The target is a bacterial polymerase nucleotidyl transferase domain-containing protein.

Target sequence: MRREQVMTVLGSYFEEIRRRFGVVSLRLFGSVARDEAVSASDIDILVDFGGPAGFSQYMDLLFFLEGLLGGSVDLVTVRGLRDELREDIQREAIRVA

Starting nanobody binder, numbered sequentially along the chain: QVQLQESGGGLVQPGGSLRLSCAASGFTFSDYDMYWVRQAPEKGLEWVSTIFDDGETKYYKDSVKGRFTVSRDNAKNTLYLQMNSLKPEDAAQYYCAKLVRRYGGYSADLRSRGQGTQVTVSS

Folding the sequences together gives this model.
Amino acid sequence: MRREQVMTVLGSYFEEIRRRFGVVSLRLFGSVARDEAVSASDIDILVDFGGPAGFSQYMDLLFFLEGLLGGSVDLVTVRGLRDELREDIQREAIRVA
Amino acid sequence: QVQLQESGGGLVQPGGSLRLSCAASGFTFSDYDMYWVRQAPEKGLEWVSTIFDDGETKYYKDSVKGRFTVSRDNAKNTLYLQMNSLKPEDAAQYYCAKLVRRYGGYSADLRSRGQGTQVTVSS
């Protein structure tokens, strides 16, 4: 999927995602955010739950997103993001809603 | 090359039991956390259970907790799912896969999953 298509799908479902999984924000990063993705590319998503997330909450969201987008999703929490990657990812990340 | 092969599905009555297996090759099985996911017709993917590489840390979706048990045998490169007290809502194609770490998060790399194994529960 291309960047515009991913953004449209996530935006359309954002209120459901917020309610069902306790999501505060989603951001797109990586090759899809740069509009450089190929068919085999992962869809890199940064999620903020507004606090600590349970493992089940994280896994439920991950598989919901994979089903929704029809592709491999790399789901990273804001709290789990390694410090050395944070600046680069924050600079390129695009907020969905 | 990563290869995963699910087996052990079948037709059971409500309340019955099945034991699914997932044979792994092409990667160091003991280095990876593993999971089960299922898909019913015209439904999205649903996470079922995860087991960490230690073979002891386990998580379950609430709807299967107490009925399903995930386990692994790292010496045999095999992942298992014991399913008891089966319900019609458990009917689905079941897949196993490895969790892959990136950027401090997980990727559910379903591209490496096998063909799946069908679980059917007749009412």

Every structure described here, and every gain, loss or lack of change in binding, is a computational estimate rather than a measurement.

The first step makes the change K58P in the binder's CDR2, where the lysine has no stable contact with the target. Which is predicted to bind more tightly, the variant or the starting design? Neither; they look equivalent. The proline makes no stable contact either, and the backbone apparently tolerates its rigid ring. The starting design remains the template, the best design so far, on which each step is built.

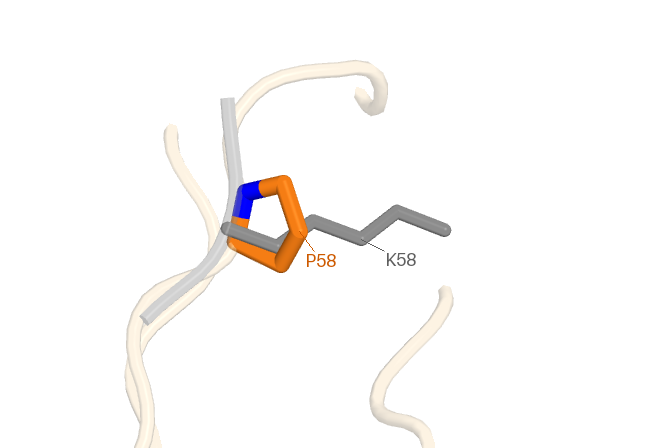
K58P is shown with the old side chain gray and the new one orange; target residues, blue in close-ups, are too distant to appear here. Only one of the repeated predictions is pictured each time, with dashes for its possible hydrogen bonds; only those that persist from model to model count as bonds in the text.

Binder Y35 in CDR1 rests against target F63, while G105 in CDR3 grazes target Y58, L75 and V76. Is complex formation predicted to be favoured or disfavoured by Y35W+G105I? Strongly disfavoured. The variant cannot be placed on the target with confidence, so there are no new contacts to inspect. Both changes add bulk where room may be scarce, but their effects cannot be separated.

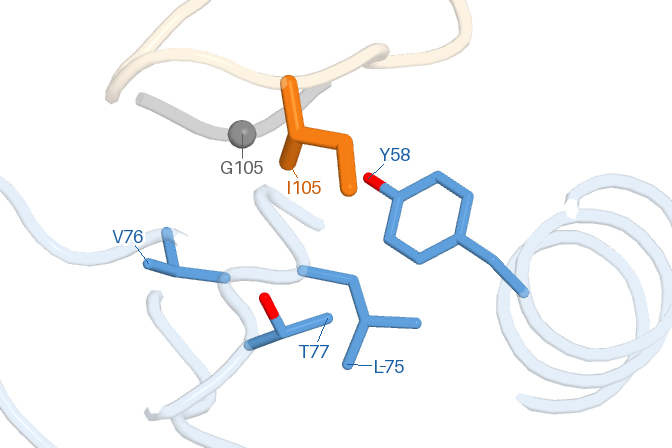
G105I is shown beside target Y58, L75, V76 and T77.

G104H+Y106N alters CDR3. G104 lightly touches target G80 and R82, while Y106 lies against target F55 and Y58 and forms backbone hydrogen bonds with Y58 and L75. What is the expected affinity change? A decrease, and no reliable binding arrangement emerges. Losing the glycine's flexibility or putting a small polar residue on an aromatic surface could each be responsible. The template stands.

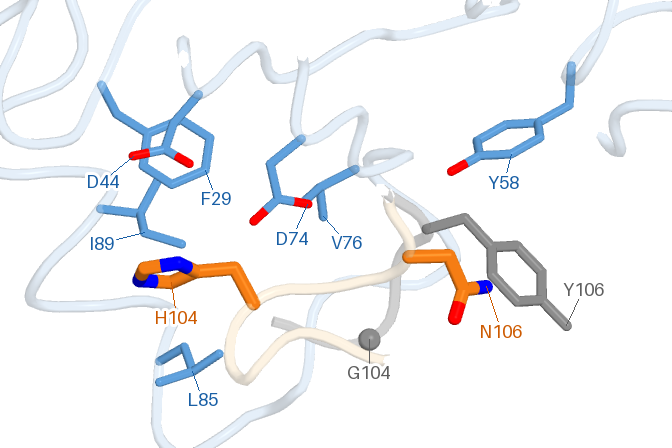
Y106N and G104H are shown with target F29, D44, Y58, D74, V76, L85 and I89.

Y35T shortens the CDR1 side chain that meets target F63. Does it leave predicted affinity as it was? No, affinity increases, and this variant becomes the template. Threonine still reaches F63, and binder framework residue L45 now settles against target F63, E66 and G67. In this background, the smaller residue may relieve crowding and let the framework sit closer to the target helix.

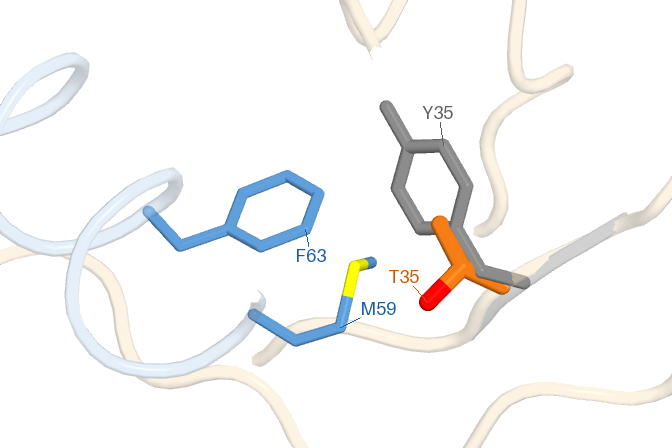
Y35T is shown next to target M59 and F63.

Binder R102 in CDR3 forms salt bridges with target D42 and D74 and also leans on D74. Could you tell whether R102K loses or gains predicted affinity? It does neither, and the change is not kept. Lysine reproduces those contacts, which suggests that this acidic patch accepts either long, positively charged side chain.

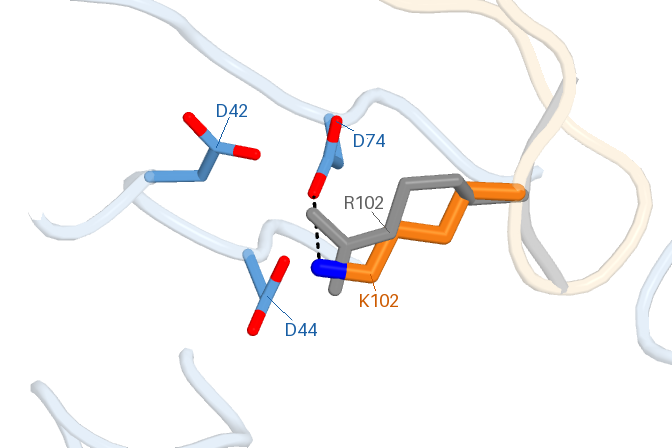
R102K is shown with target D42, D44 and D74.

D109N removes a negative charge from a CDR3 residue with no lasting target contact. Does it damage predicted binding? It does not; binding is stable, and the template stays. Asparagine just brushes target S72. Binder L45, Y103 and R111 lose their contacts with target E66, D74 and A40 respectively, so those interactions appear dispensable here.

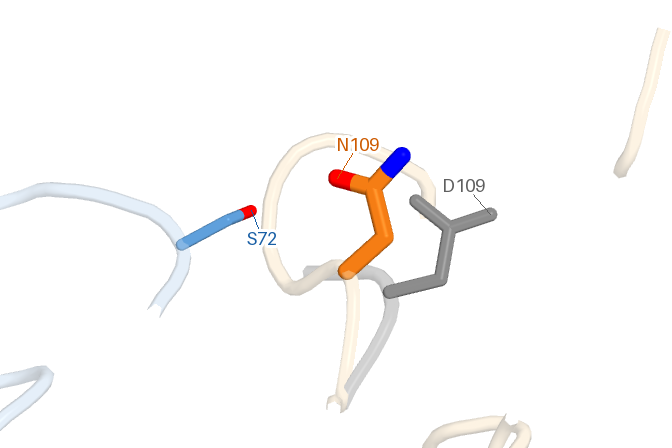
D109N is shown near target S72.

E56R+R111K pairs a charge reversal in CDR2, where E56 has no steady partner on the target, with a change in CDR3, where R111 hydrogen-bonds to the backbone of target A40. Which is modelled to bind more tightly, variant or template? They look equivalent, and neither change is carried forward. R56 finds no steady partner either, and K111 only skims target A40 and S72. The lost hydrogen bond seems to matter little.

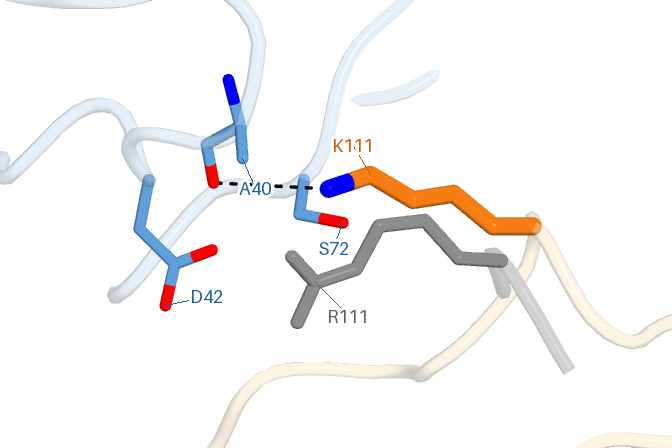
R111K is shown with target A40, D42 and S72.

Binder L110 in CDR3 sits against target F63 and E66. Is L110F expected to favour or disfavour the complex? Neither; formation is about as favourable as before, and leucine stays. The phenylalanine makes only glancing contact with E66 and does not take over the packing against F63. This hints that the leucine's packing brings little net benefit.

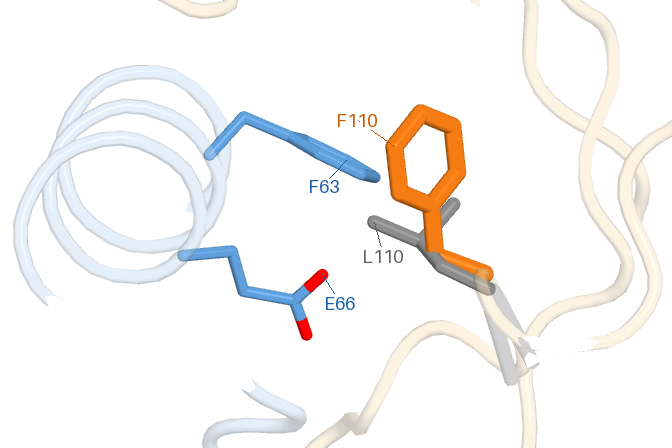
L110F is shown beside target F63 and E66.

T35Y+E56R restores tyrosine where binder T35 touches target F63, and again replaces E56, which has no stable target contact. What affinity change is expected? A decrease, so the template is retained. Y35 still meets F63 and R56 remains unengaged, but binder L45 loses target E66 and G67, and binder W47 loses target D60. Tyrosine is the likelier cause, since replacing it alone helps in this background, and E56R is tolerated alongside R111K.

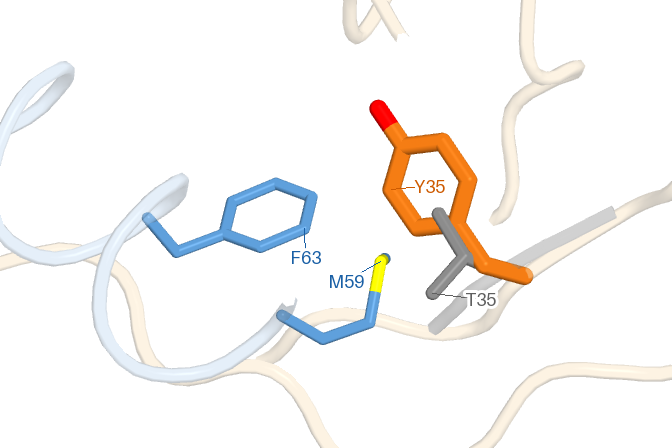
T35Y is shown with target M59 and F63.

Y106M replaces the CDR3 tyrosine that contacts target F55 and Y58 and makes backbone hydrogen bonds with Y58 and L75. Does it leave computed affinity intact? Yes, though the change is not adopted. Methionine keeps the backbone bonds and the packing against Y58, but not against F55. Binder S107 gains a hydrogen bond to target D74, while binder L45 loses target E66 and G67 and binder W47 loses target D60. A long hydrophobic side chain seems sufficient at 106, even without a ring.

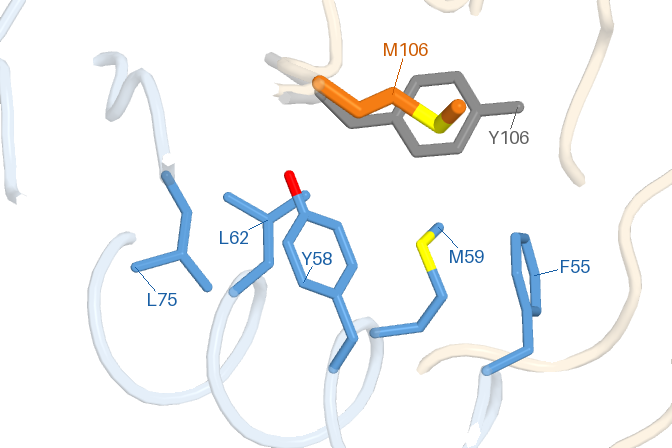
Y106M is shown among target F55, Y58, M59, L62 and L75.

Binder A108 in CDR3 nestles against target F63. Would you say that A108V loses or gains predicted affinity relative to the template? It loses affinity, and alanine stays. Valine touches target L62 as well as F63 and makes a backbone hydrogen bond to target S72, but binder T35, W47 and Y106 lose target F63, D60 and F55 respectively. The branched side chain may act as a wedge, gaining local contacts at its neighbours' expense.

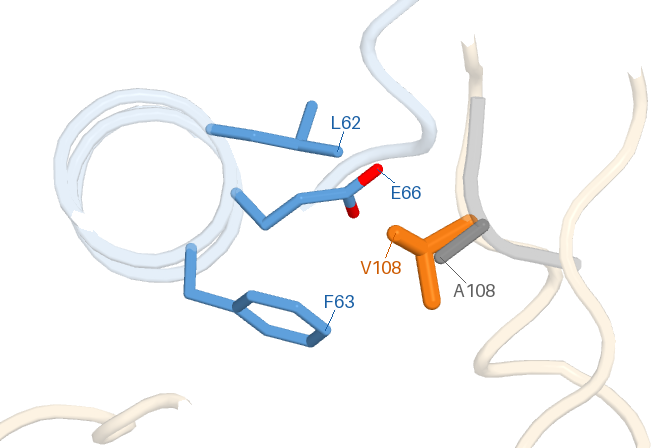
A108V is shown against target L62, F63 and E66.

D53S+L110S puts serine in place of CDR2 residue D53, which has no stable target contact, and of L110, which lies against target F63 and E66. Does this harm modelled binding? It does not; binding improves, and both changes join T35 in the template. S53 remains out of steady contact, while S110 hydrogen-bonds to target S72, and binder L45 loses target E66. A small polar residue may suit this polar edge of the site, although removing the charge at 53 could also contribute.

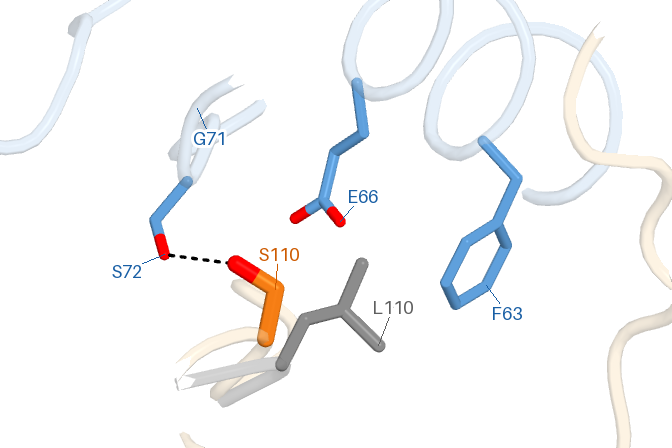
L110S is shown with target F63, E66, G71 and S72.

Y59S+Y103G removes aromatic rings from CDR2, where Y59 meets target F55, and CDR3, where Y103 lies among target F29, V76, L85 and I89. Which should bind more tightly by prediction, variant or template? The template does. S59 still touches F55, but G103 merely grazes target G80 and R82. Uncovering the hydrophobic patch under Y103 is a plausible cause, though this step does not isolate it.

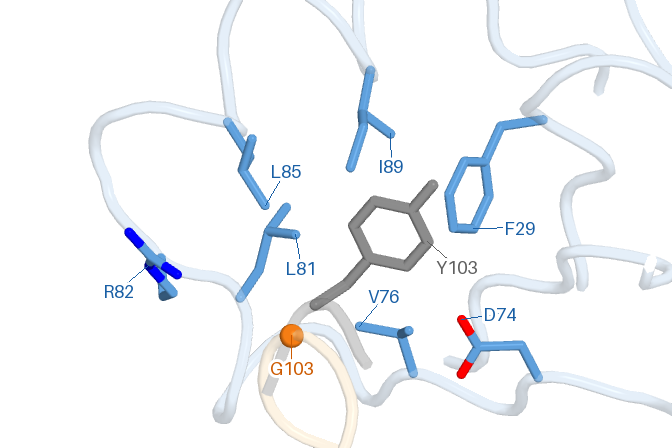
Y103G is shown with target F29, D74, V76, L81, R82, L85 and I89.

Binder R102 forms salt bridges with target D42 and D74, and in this template binder R111 pairs with D42 as well as bonding to the target's A40 backbone. Is the modelled complex favoured or disfavoured by R102Y+R111Y? Disfavoured, so both arginines stay. Y102 hydrogen-bonds to target D44 and lies against D74 and V76, while Y111 scarcely reaches target G71. Binder S110 switches its hydrogen bond from target S72 to E66. The new neutral contacts probably fail to make up for the lost charge pairing.

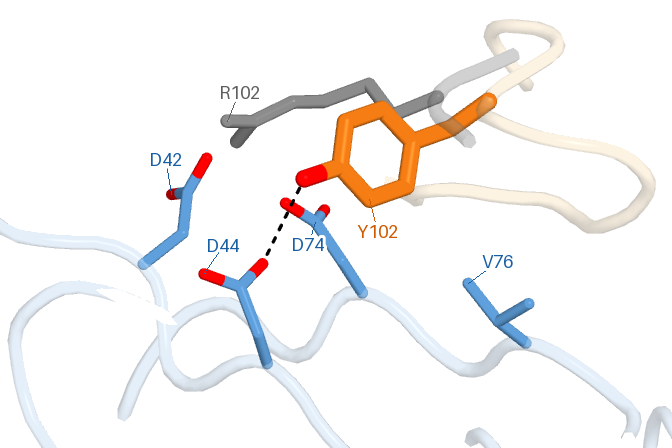
R102Y is shown beside target D42, D44, D74 and V76.

S110L+R111E replaces the serine bonded to target S72 and the arginine engaging target A40 and D42. What is the expected effect on affinity? A decrease, and the pair is dropped. L110 returns to target F63 and E66, while E111 holds no stable contact. Losing the serine's hydrogen bond and bringing a negative charge near an acidic patch may both count against it.

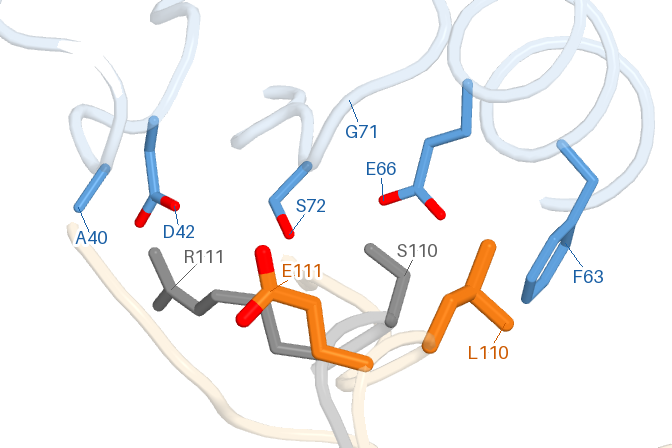
S110L and R111E are shown with target A40, D42, F63, E66, G71 and S72.

R111K alone keeps a positive charge at the binder position that contacts target A40 and D42. Does predicted affinity stay intact? Yes, and the template is unchanged. Lysine only brushes A40, giving up both the hydrogen bond and the salt bridge. Those particular bonds therefore seem optional, although a positive charge in the vicinity may still help.

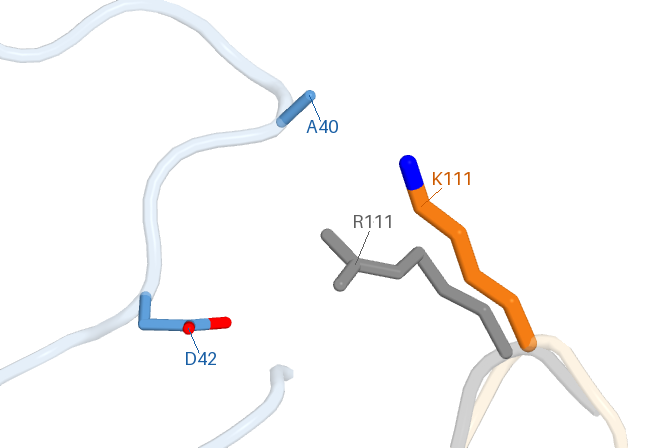
R111K is shown near target A40 and D42.

T35Y+R102K changes the threonine against target F63 and the arginine paired with target D42 and D74. Can you tell whether the variant loses or gains predicted affinity? It gains, and becomes the template. Y35 and K102 preserve those contacts. Binder Y103 adds a backbone-to-backbone hydrogen bond with target R82, binder Y106 reaches target M59, and framework R113 forms a salt bridge with target E66. Binder L45, W47 and S107 lose their contacts with target F63, D60 and V73 respectively.

Earlier, R102K is neutral and tyrosine at 35 fares worse than threonine, so context evidently matters. Y35 and L110 both touch target F63 in the starting design, and perhaps the smaller S110 now lets the tyrosine fit better. Neither change is tested alone on this template, so neither can take the credit.

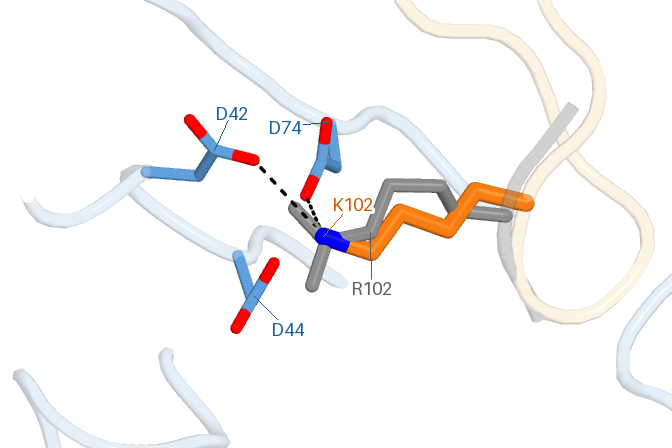
R102K is shown facing target D42, D44 and D74.

Y35R+R111N replaces the tyrosine on target F63 and the arginine bonded to target A40 and D42. Does it damage predicted binding? It does, severely, and the template is kept. No trustworthy arrangement of the complex is found. A charge against the hydrophobic surface around F63 would be costly, and asparagine at 111 offers no charge to complement D42, but both explanations are inferences.

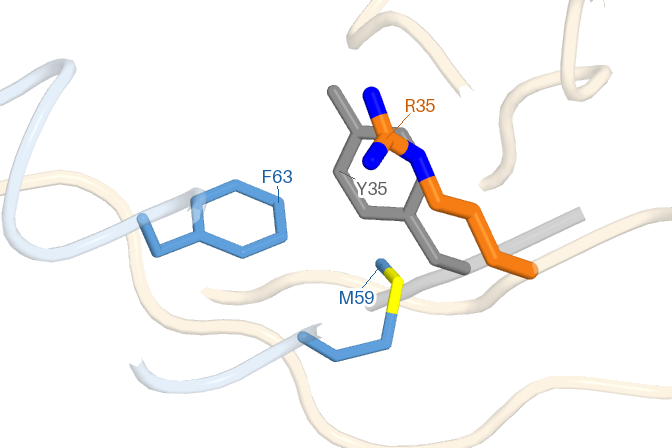
Y35R is shown next to target M59 and F63.

Y35R+G104Y changes the same tyrosine on target F63, along with the CDR3 glycine that skims target V76, G80 and R82. Which is predicted to bind more tightly, variant or template? The template, by a wide margin. Again the binder cannot be placed with confidence. Arginine at 35 is a suspect shared with the previous step, but it is never tested alone, and a large ring at 104 could also distort the loop.

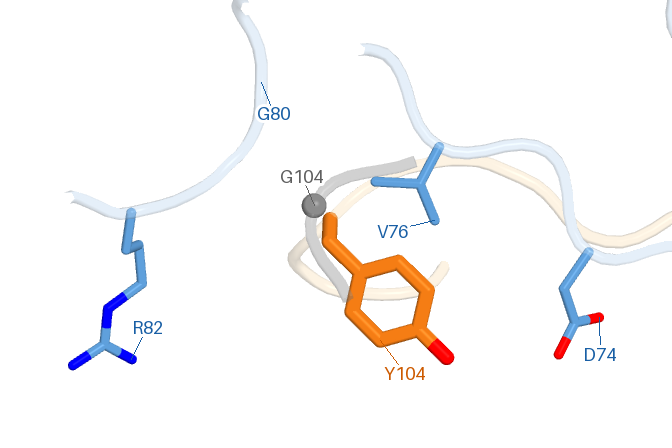
G104Y is shown with target D74, V76, G80 and R82.

The best design overall carries D53S+R102K+L110S, with position 35 back at its original tyrosine. It is predicted to bind far better than the starting design, with moderate confidence in the modelled interface.

Final sequence: QVQLQESGGGLVQPGGSLRLSCAASGFTFSDYDMYWVRQAPEKGLEWVSTIFSDGETKYYKDSVKGRFTVSRDNAKNTLYLQMNSLKPEDAAQYYCAKLVRKYGGYSADSRSRGQGTQVTVSS

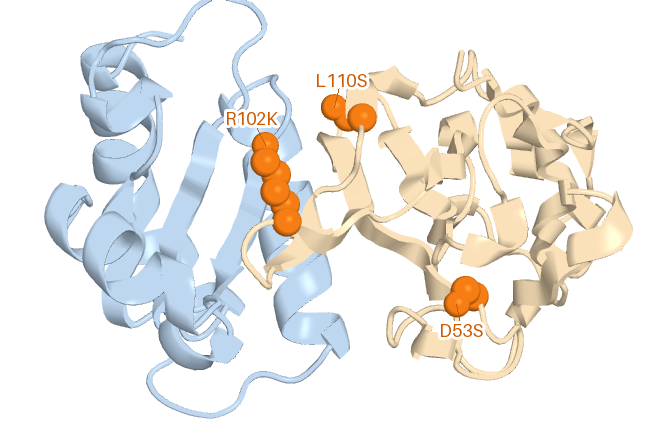
The whole final complex is shown with the target pale blue, the binder pale orange and the side chains that differ from the start as orange spheres.

The predictions favour a binder that covers the target's helical face at F55, Y58, M59 and F63 with largely hydrophobic side chains. Binder W47 spans much of this face; T50, F52 and Y59 meet target F55; L99 meets target M59; and Y35, V37 and A108 gather around target F63. Several of these are never varied, so their roles rest on modelled contacts alone. Binder position 106 accepts tyrosine or methionine, each keeping the backbone pairing with target L75, while binder Y103 covers another hydrophobic patch at target F29, V76 and L85.

Around that core, the predictions favour lysine or arginine at binder 102, facing target D42 and D74, and either residue at 111, with binder R113 pairing with target E66. Serines at binder 53 and 110 are favoured as a pair. Position 35 depends on its surroundings: threonine does better alongside L110, and tyrosine does well with both serines and K102.

The predictions argue against enlarging binder A108 to valine. With less certainty, because the changes come in pairs, they also argue against tryptophan or arginine at 35, bulky replacements for G104 or G105, asparagine at 106, stripping the rings from 59 and 103, and giving up the positive charges at 102 and 111.